Substitutions in a minibinder against TdcF

The target is the TdcF protein from Enterococcus.

Target sequence: MSDKLVQPVGPYSLVRRAGSLLFVSGQLGIDPQTNQLVGGVEKQLSLAIQNVQRILASEGAALSDVVKTTVLLADMDDFKTVNDLYAIYFKEPYPARSTYAVKTLPLHARVEIEVIAQCNE

Starting binder: LKLLGVSLEFKEVNGRKYIKITLRYRYEKTGRIIDFPVIIPADDDDYDKEYLVIPHKNMTVDVYVIN

Structure prediction before any mutation:
């Protein structure tokens, strides 16, 4: 089995460091073993956050280093479900957060999350 | 990363039930300890089961019901 991250499918980096800040590209609920989007908004969000965690770990960082999240939804009716699960992953002090609905996400995903973390080296 | 331990606990938020598995690691370069949570949706029947949790590389985990 591979220890790999979900790879970019286009002209972008998974993560870029600028000083002490880490900018992590938007992550979907893609299983890194199968490279397939999983079904359901809860499973998608959980796996997307796990993919963020793996990317942060490659830079020596963790979810507790996240200072900003942007959560993109296919449907704002999913907000409460997404928020309840998010609250298990992120603890005080909470990242600043934007949450909004978009017309379409890649692969017709239900949720996408991107983060900015602050972690020296 | 060096795996230090694995735990499992049940969580409920606004009536939604979850299983939270936490992989605890140490960064070898810095000695920093981090937790890597994996949250799985659950229902009422899942709370009465016993689980075997097997951590793997790349911060993944397999979870088996043993009863």
């Amino acid at each position: 089995m591979s220890d790999k991250l979900v790879q970019p499918v286009g002209p972008y980096s998974l993560v870029r460091r600028a000083g002490s800040l880490l900018f992590v590209s938007g992550q979907l609920g893609i299983d890194p073993q199968t490279n397939q989007l999983v079904g359901g908004v809860e499973k998608q969000l959980s796996l997307a956050i796990q993919n963020v965690q793996r990317i942060l770990a490659s830079e020596g960082a963790a979810l507790s280093d996240v200072v900003k999240t942007t959560v993109l939804l296919a449907d704002m009716d999913d907000f409460k479900t997404v928020n309840d699960l998010y609250a298990i992953y992120f603890k005080e002090p909470y990242p600043a957060r934007s949450t909004y609905a978009v017309k379409t996400l890649p692969l017709h995903a239900r949720v996408e999350i991107e983060v900015i973390a602050q972690c020296n080296e | 990363l060096k795996l230090l331990g694995v735990s499992l606990e049940f969580k409920e938020v606004n009536g939604r039930k979850y299983i939270k598995i936490t992989l605890r690691y140490r960064y070898e370069k810095t000695g920093r300890i981090i937790d890597f949570p994996v949250i799985i949706p659950a229902d009422d029947d899942d709370y009465d089961k016993e689980y075997l949790v097997i951590p793997h590389k790349n911060m993944t985990v397999d979870v088996y019901v043993i009863n």

All structures and binding effects described here come from computation, not from experiment.

The first design makes Leu1→Ala in the binder, where the leucine only grazes target Ala57. It ranks better and becomes the parent, the design on which further substitutions are made. Ala1 has no lasting contact, while binder Arg16 leaves target Thr81 and Asp84 for a salt bridge with Glu42. The local contacts do not explain the gain.

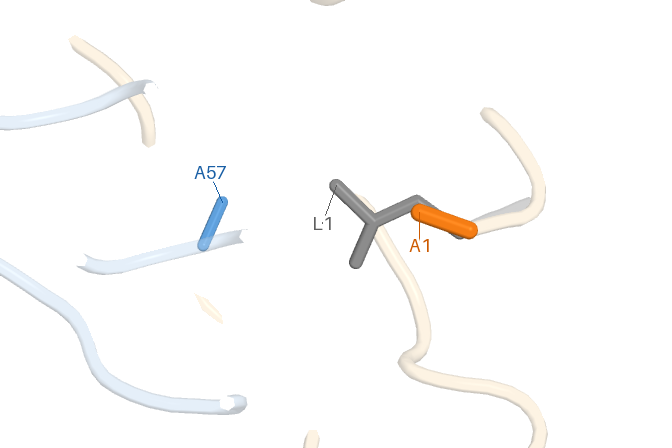
Leu1→Ala beside target Ala57, with the old side chain gray, the new one orange and target residues blue. Only one of the repeated predictions is pictured each time, with dashes for its possible hydrogen bonds; a bond that most other predictions lack is treated as absent in the text.

Arg32→Asp replaces a third-strand arginine that forms a salt bridge with target Asp65 and a hydrogen bond to the Gly60 backbone. The modelled interaction gets weaker. The aspartate keeps neither contact, probably because it is short and shares its former partner's charge.

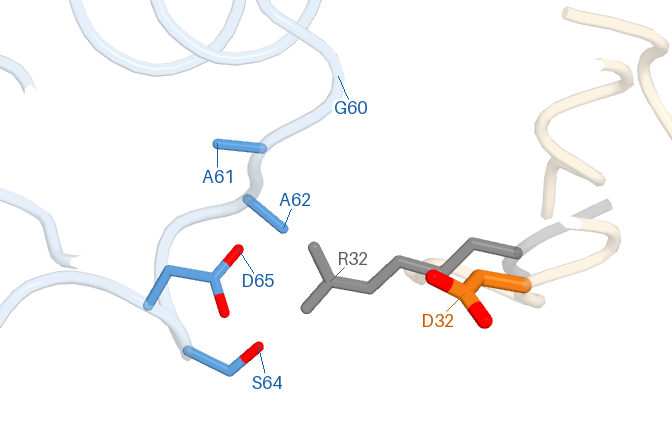
Arg32→Asp with target Gly60, Ser64 and Asp65.

The next design pairs Arg32→Lys with Val38→His, at a valine resting against target Gln50. It ranks far worse. Lysine keeps the salt bridge but loses the backbone hydrogen bond, the histidine makes only glancing contacts, and binder Tyr27 loses some packing. Either substitution could be responsible.

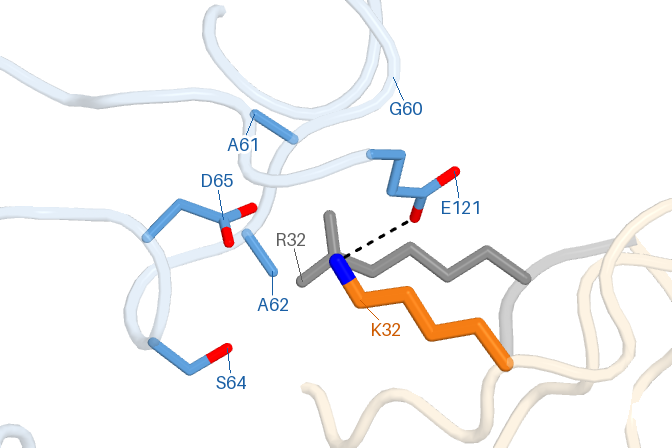
Arg32→Lys with target Gly60, Ser64, Asp65 and Glu121.

Arg32→Gln puts a neutral amide in place of the same salt-bridging arginine. This is predicted to weaken binding greatly. Glutamine merely brushes target Gly60. Arginine's reach and multiple hydrogen-bond donors seem to matter, though the contacts do not explain why glutamine fares worse than aspartate.

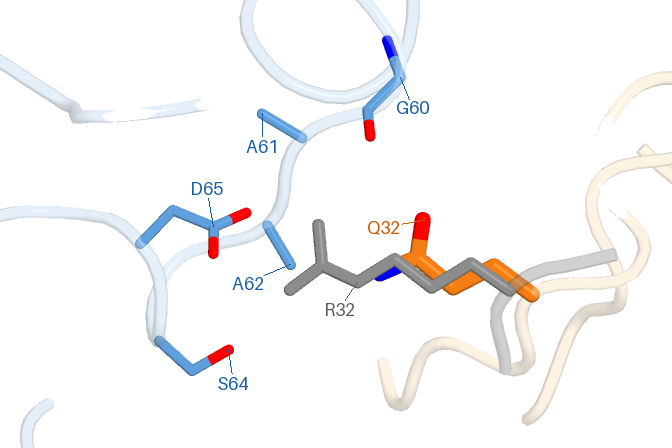
Arg32→Gln with target Gly60, Ser64 and Asp65.

Phe36→Ile and Pro37→Leu come together on the third strand. The phenylalanine lies against target Gln53 and Arg54; the proline touches target Gln53 and Tyr89, with a backbone hydrogen bond to the former. The modelled interaction gets stronger, and both are carried forward. Ile36 still touches target Gln53, while Leu37 keeps the backbone bond and the tyrosine contact. Removing proline may regularize the strand, but neither substitution is tested alone.

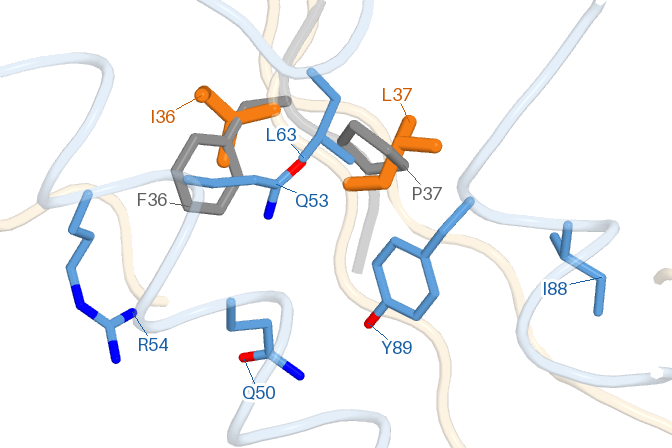
Phe36→Ile and Pro37→Leu with target Gln53, Arg54 and Tyr89.

Ser7→Thr changes a first-strand residue with no persistent target contact. The ranking hardly moves, and the parent stays. Threonine does not engage the target either, which probably explains the indifference.

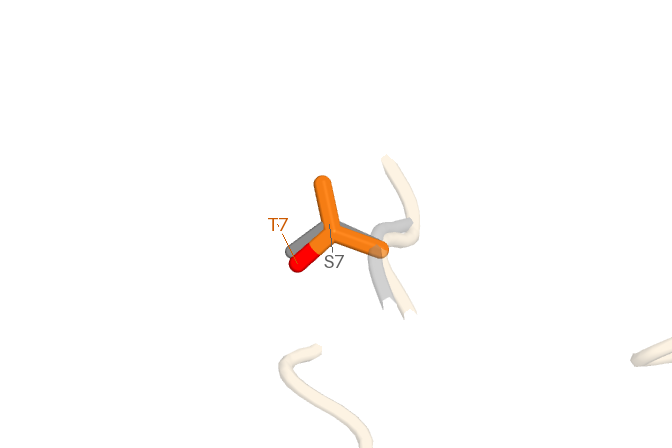
Ser7→Thr, with no target residue near enough to draw.

Ile34→Val shortens a third-strand side chain that sits against target Ala62. The substitution is predicted to strengthen binding and joins the parent. Valine keeps that contact, and binder Arg32 recovers its hydrogen bond to target Gly60, which comes and goes between designs. The smaller residue may let this stretch settle closer.

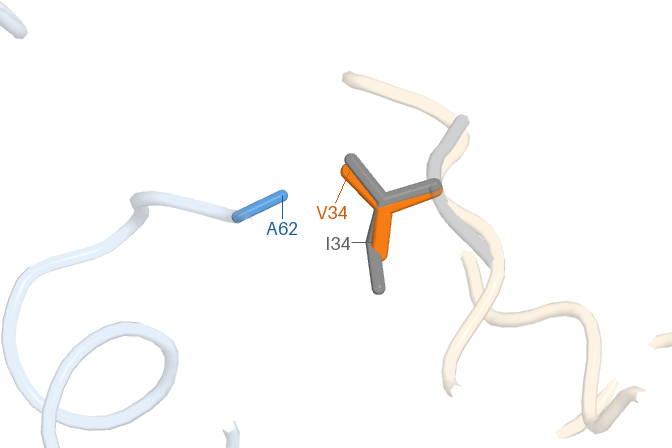
Ile34→Val with target Ala62.

Ile36→Tyr is combined with Ile39→Leu. Binder Ile36 touches target Gln53; Ile39 nestles among target Leu85, Ile88 and Tyr89, its backbone bonded to Ser46 and Tyr89. The design ranks far worse. Leucine keeps the same partners, and tyrosine adds hydrogen bonds to target Gln50 and Arg54, but binder Arg32, Pro41 and Asn58 each lose a contact. Added bulk or altered branching may disturb the wider fit.

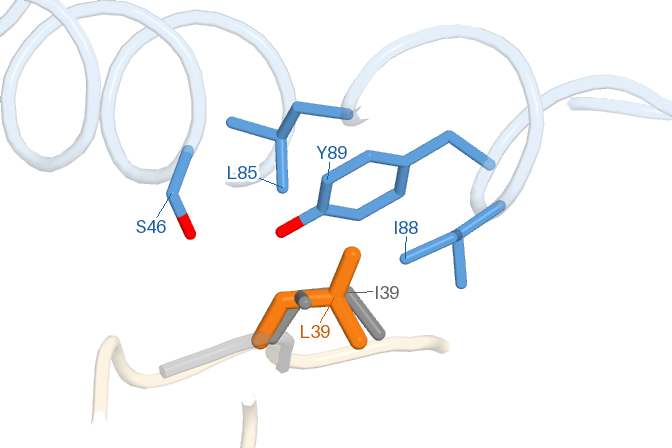
Ile39→Leu with target Ser46, Leu85, Ile88 and Tyr89.

Tyr27→Ala removes a second-strand ring that covers target Ala57, Gly60 and Ala61 and hydrogen-bonds to the Ala61 backbone. The modelled interaction gets much weaker. Alanine holds none of these contacts, and binder Arg32 loses its bond to target Ser64. Such small target residues probably need a large partner to reach them.

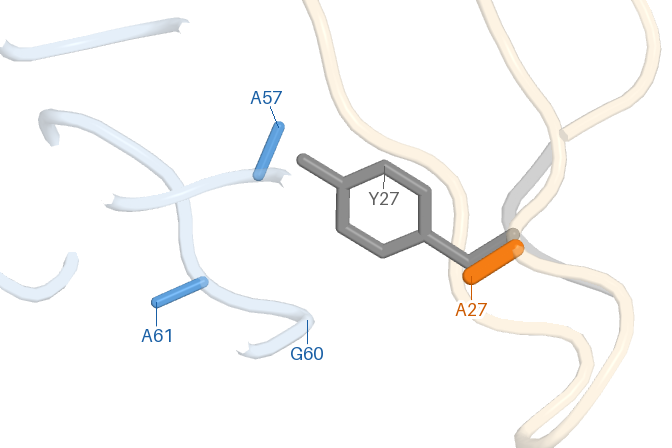
Tyr27→Ala with target Ala57, Gly60 and Ala61.

Tyr27→Asp offers that same patch a carboxylate in place of the ring. It ranks worse than the parent. Aspartate only skims target Ala57 and Gly60, again suggesting that the ring's coverage matters. Why it costs less than alanine is unclear.

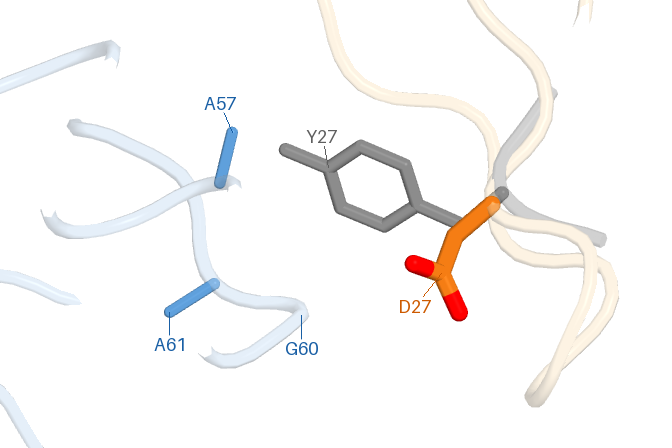
Tyr27→Asp with target Ala57, Gly60 and Ala61.

Ile36→Leu moves the branch point of the side chain touching target Gln53. Predicted binding is essentially unchanged, so the parent keeps isoleucine. Leucine makes the same contact, suggesting that either aliphatic shape fits.

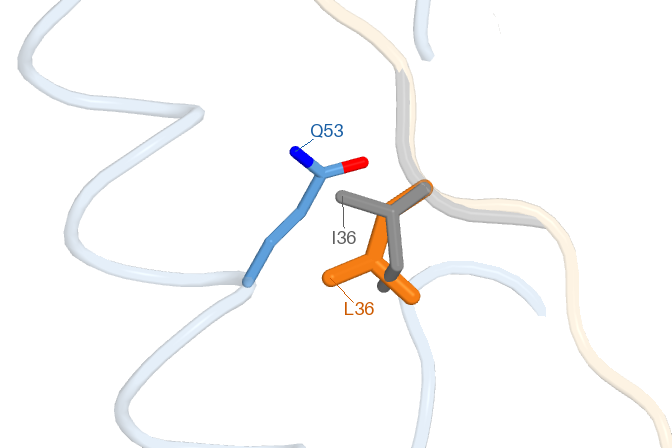
Ile36→Leu with target Gln53.

Leu37→Tyr enlarges the residue that leans on target Tyr89 and bonds through its backbone to Gln53. The design ranks about level with the parent and is not kept. Both contacts survive, and a backbone bond presumably cares little which of these side chains is attached.

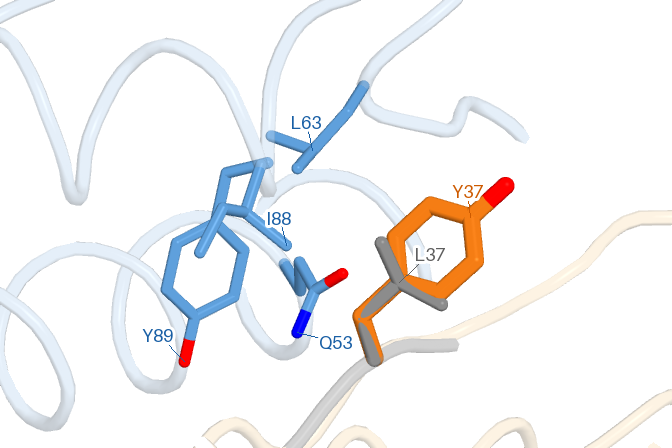
Leu37→Tyr with target Gln53, Leu63, Ile88 and Tyr89.

Ile36→Leu, beside target Gln53, returns with Asn58→Phe. This loop asparagine hydrogen-bonds to the backbone of target Asp3 and Lys4 and also touches Arg54. The pair is predicted to weaken binding sharply. Phenylalanine lies against target Gln53 and Arg54 instead, and Leu36 nearly loses contact. Since the leucine alone is neutral, the likely cause is exchanging the amide for a ring that cannot make those bonds.

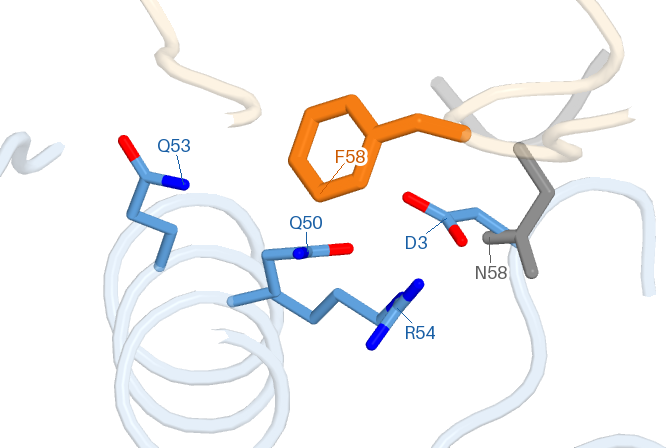
Asn58→Phe with target Asp3, Gln53 and Arg54, the old binder laid onto the new pose.

Val38→Tyr puts a ring where valine meets target Gln50. The modelled interaction gets weaker. Tyrosine keeps that contact and adds a hydrogen bond to target Arg54, yet binder Arg32, Ile36 and Asn58 each give up a contact. The larger side chain probably unsettles the surrounding fit.

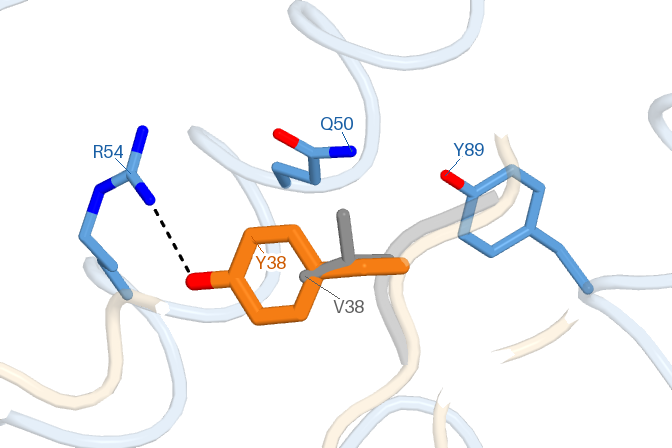
Val38→Tyr with target Gln50, Arg54 and Tyr89.

Tyr27→Asp and Asn58→Asp together change the ring over target Gly60 and the amide bonded to target Asp3 and Lys4. The design ranks worse. Asp27 scarcely reaches the target, and Asp58 touches target Lys4 without either hydrogen bond, perhaps because its side chain has no donor. Tyr27→Asp alone does similar harm, so the loop's share is uncertain.

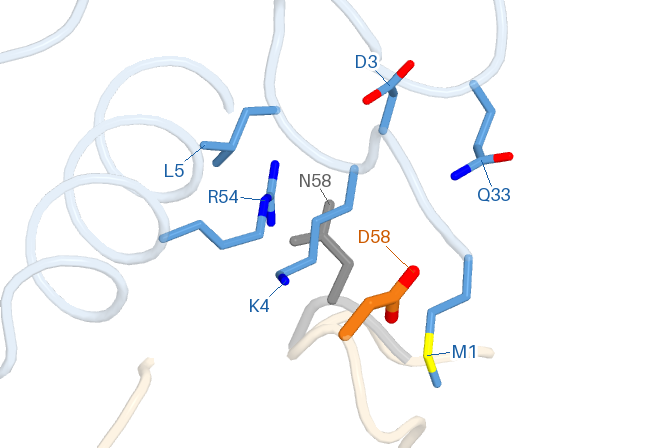
Asn58→Asp with target Asp3, Lys4 and Arg54.

Ile36→Gln and Asn58→Tyr alter the contact with target Gln53 and those same backbone bonds. The modelled interaction becomes far weaker. Gln36 now touches target Met1, while Tyr58 only brushes target Lys43 and Gln50. Such different partners suggest a rearranged interface, which cannot be assigned to either substitution alone.

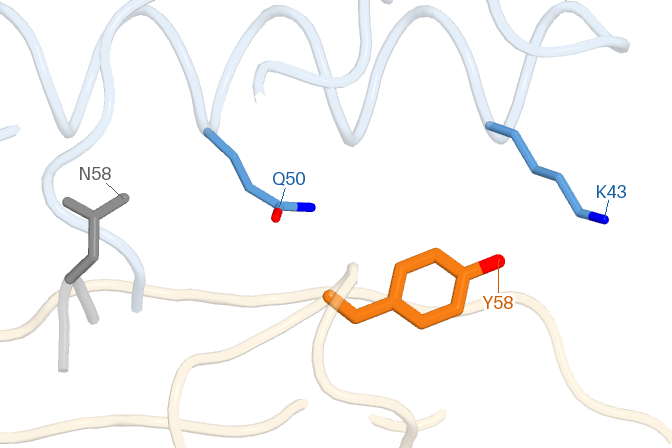
Asn58→Tyr with target Lys43 and Gln50, the old binder laid onto the new pose.

Ile39→Thr brings a hydroxyl to where isoleucine sits among target Leu85, Ile88 and Tyr89. It is predicted to weaken binding. Threonine keeps these neighbours and the backbone bonds, and adds side-chain hydrogen bonds to target Ser46 and Tyr89. These apparently fail to repay the lost hydrophobic surface and the cost of burying a polar group.

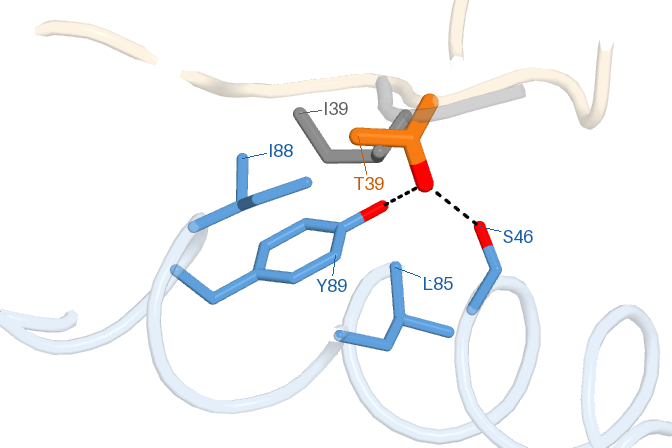
Ile39→Thr with target Ser46, Leu85, Ile88 and Tyr89.

Tyr18→Phe accompanies Arg32→Gln. The second-strand tyrosine hydrogen-bonds to target Glu42 and rests on Leu85 and Ile88; the arginine engages target Gly60, Ser64 and Asp65. This design ranks far worse. Phenylalanine keeps the packing without the hydrogen bond, glutamine holds only target Gly60, and binder Tyr27 loses much of its contact. Arg32→Gln alone is very costly in an earlier parent, so the hydroxyl's value remains unknown.

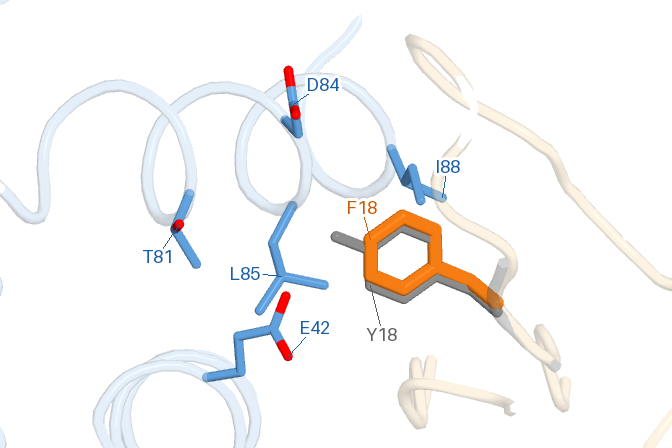
Tyr18→Phe with target Glu42, Leu85 and Ile88.

The best design carries Leu1→Ala, Ile34→Val, Phe36→Ile and Pro37→Leu. It ranks far better than the start, and its interface is predicted with confidence.

Final binder: AKLLGVSLEFKEVNGRKYIKITLRYRYEKTGRIVDILVIIPADDDDYDKEYLVIPHKNMTVDVYVIN

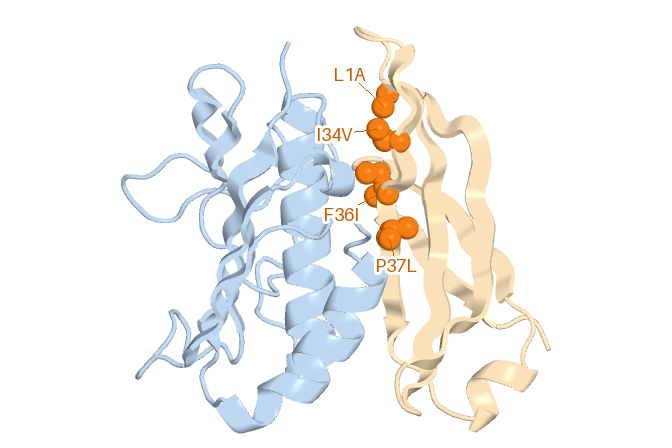
The final complex, with the target pale blue, the binder pale orange and side chains that differ from the start as orange spheres.

The predictions favor a binder whose third strand lies along the target's helices, with backbone hydrogen bonds from positions 37 and 39 to target Gln53, Ser46 and Tyr89. They favor hydrophobic isoleucine at 39, which shares target Leu85 and Ile88 with the ring of binder Tyr18. They also favor tyrosine at 27 over target Ala57, Gly60 and Ala61, arginine at 32 for target Gly60, Ser64 and Asp65, and asparagine at 58 for the backbone of target Asp3 and Lys4.

Between these anchors, modest aliphatic residues do well in the models: valine at binder positions 34 and 38, isoleucine or leucine at 36, and leucine at 37, where tyrosine is also tolerated. The predictions argue against shortening 27 or 32, placing rings at 38 or 58, and making 39 polar. An added hydrogen bond is no assurance of stronger predicted binding when the surrounding fit pays for it.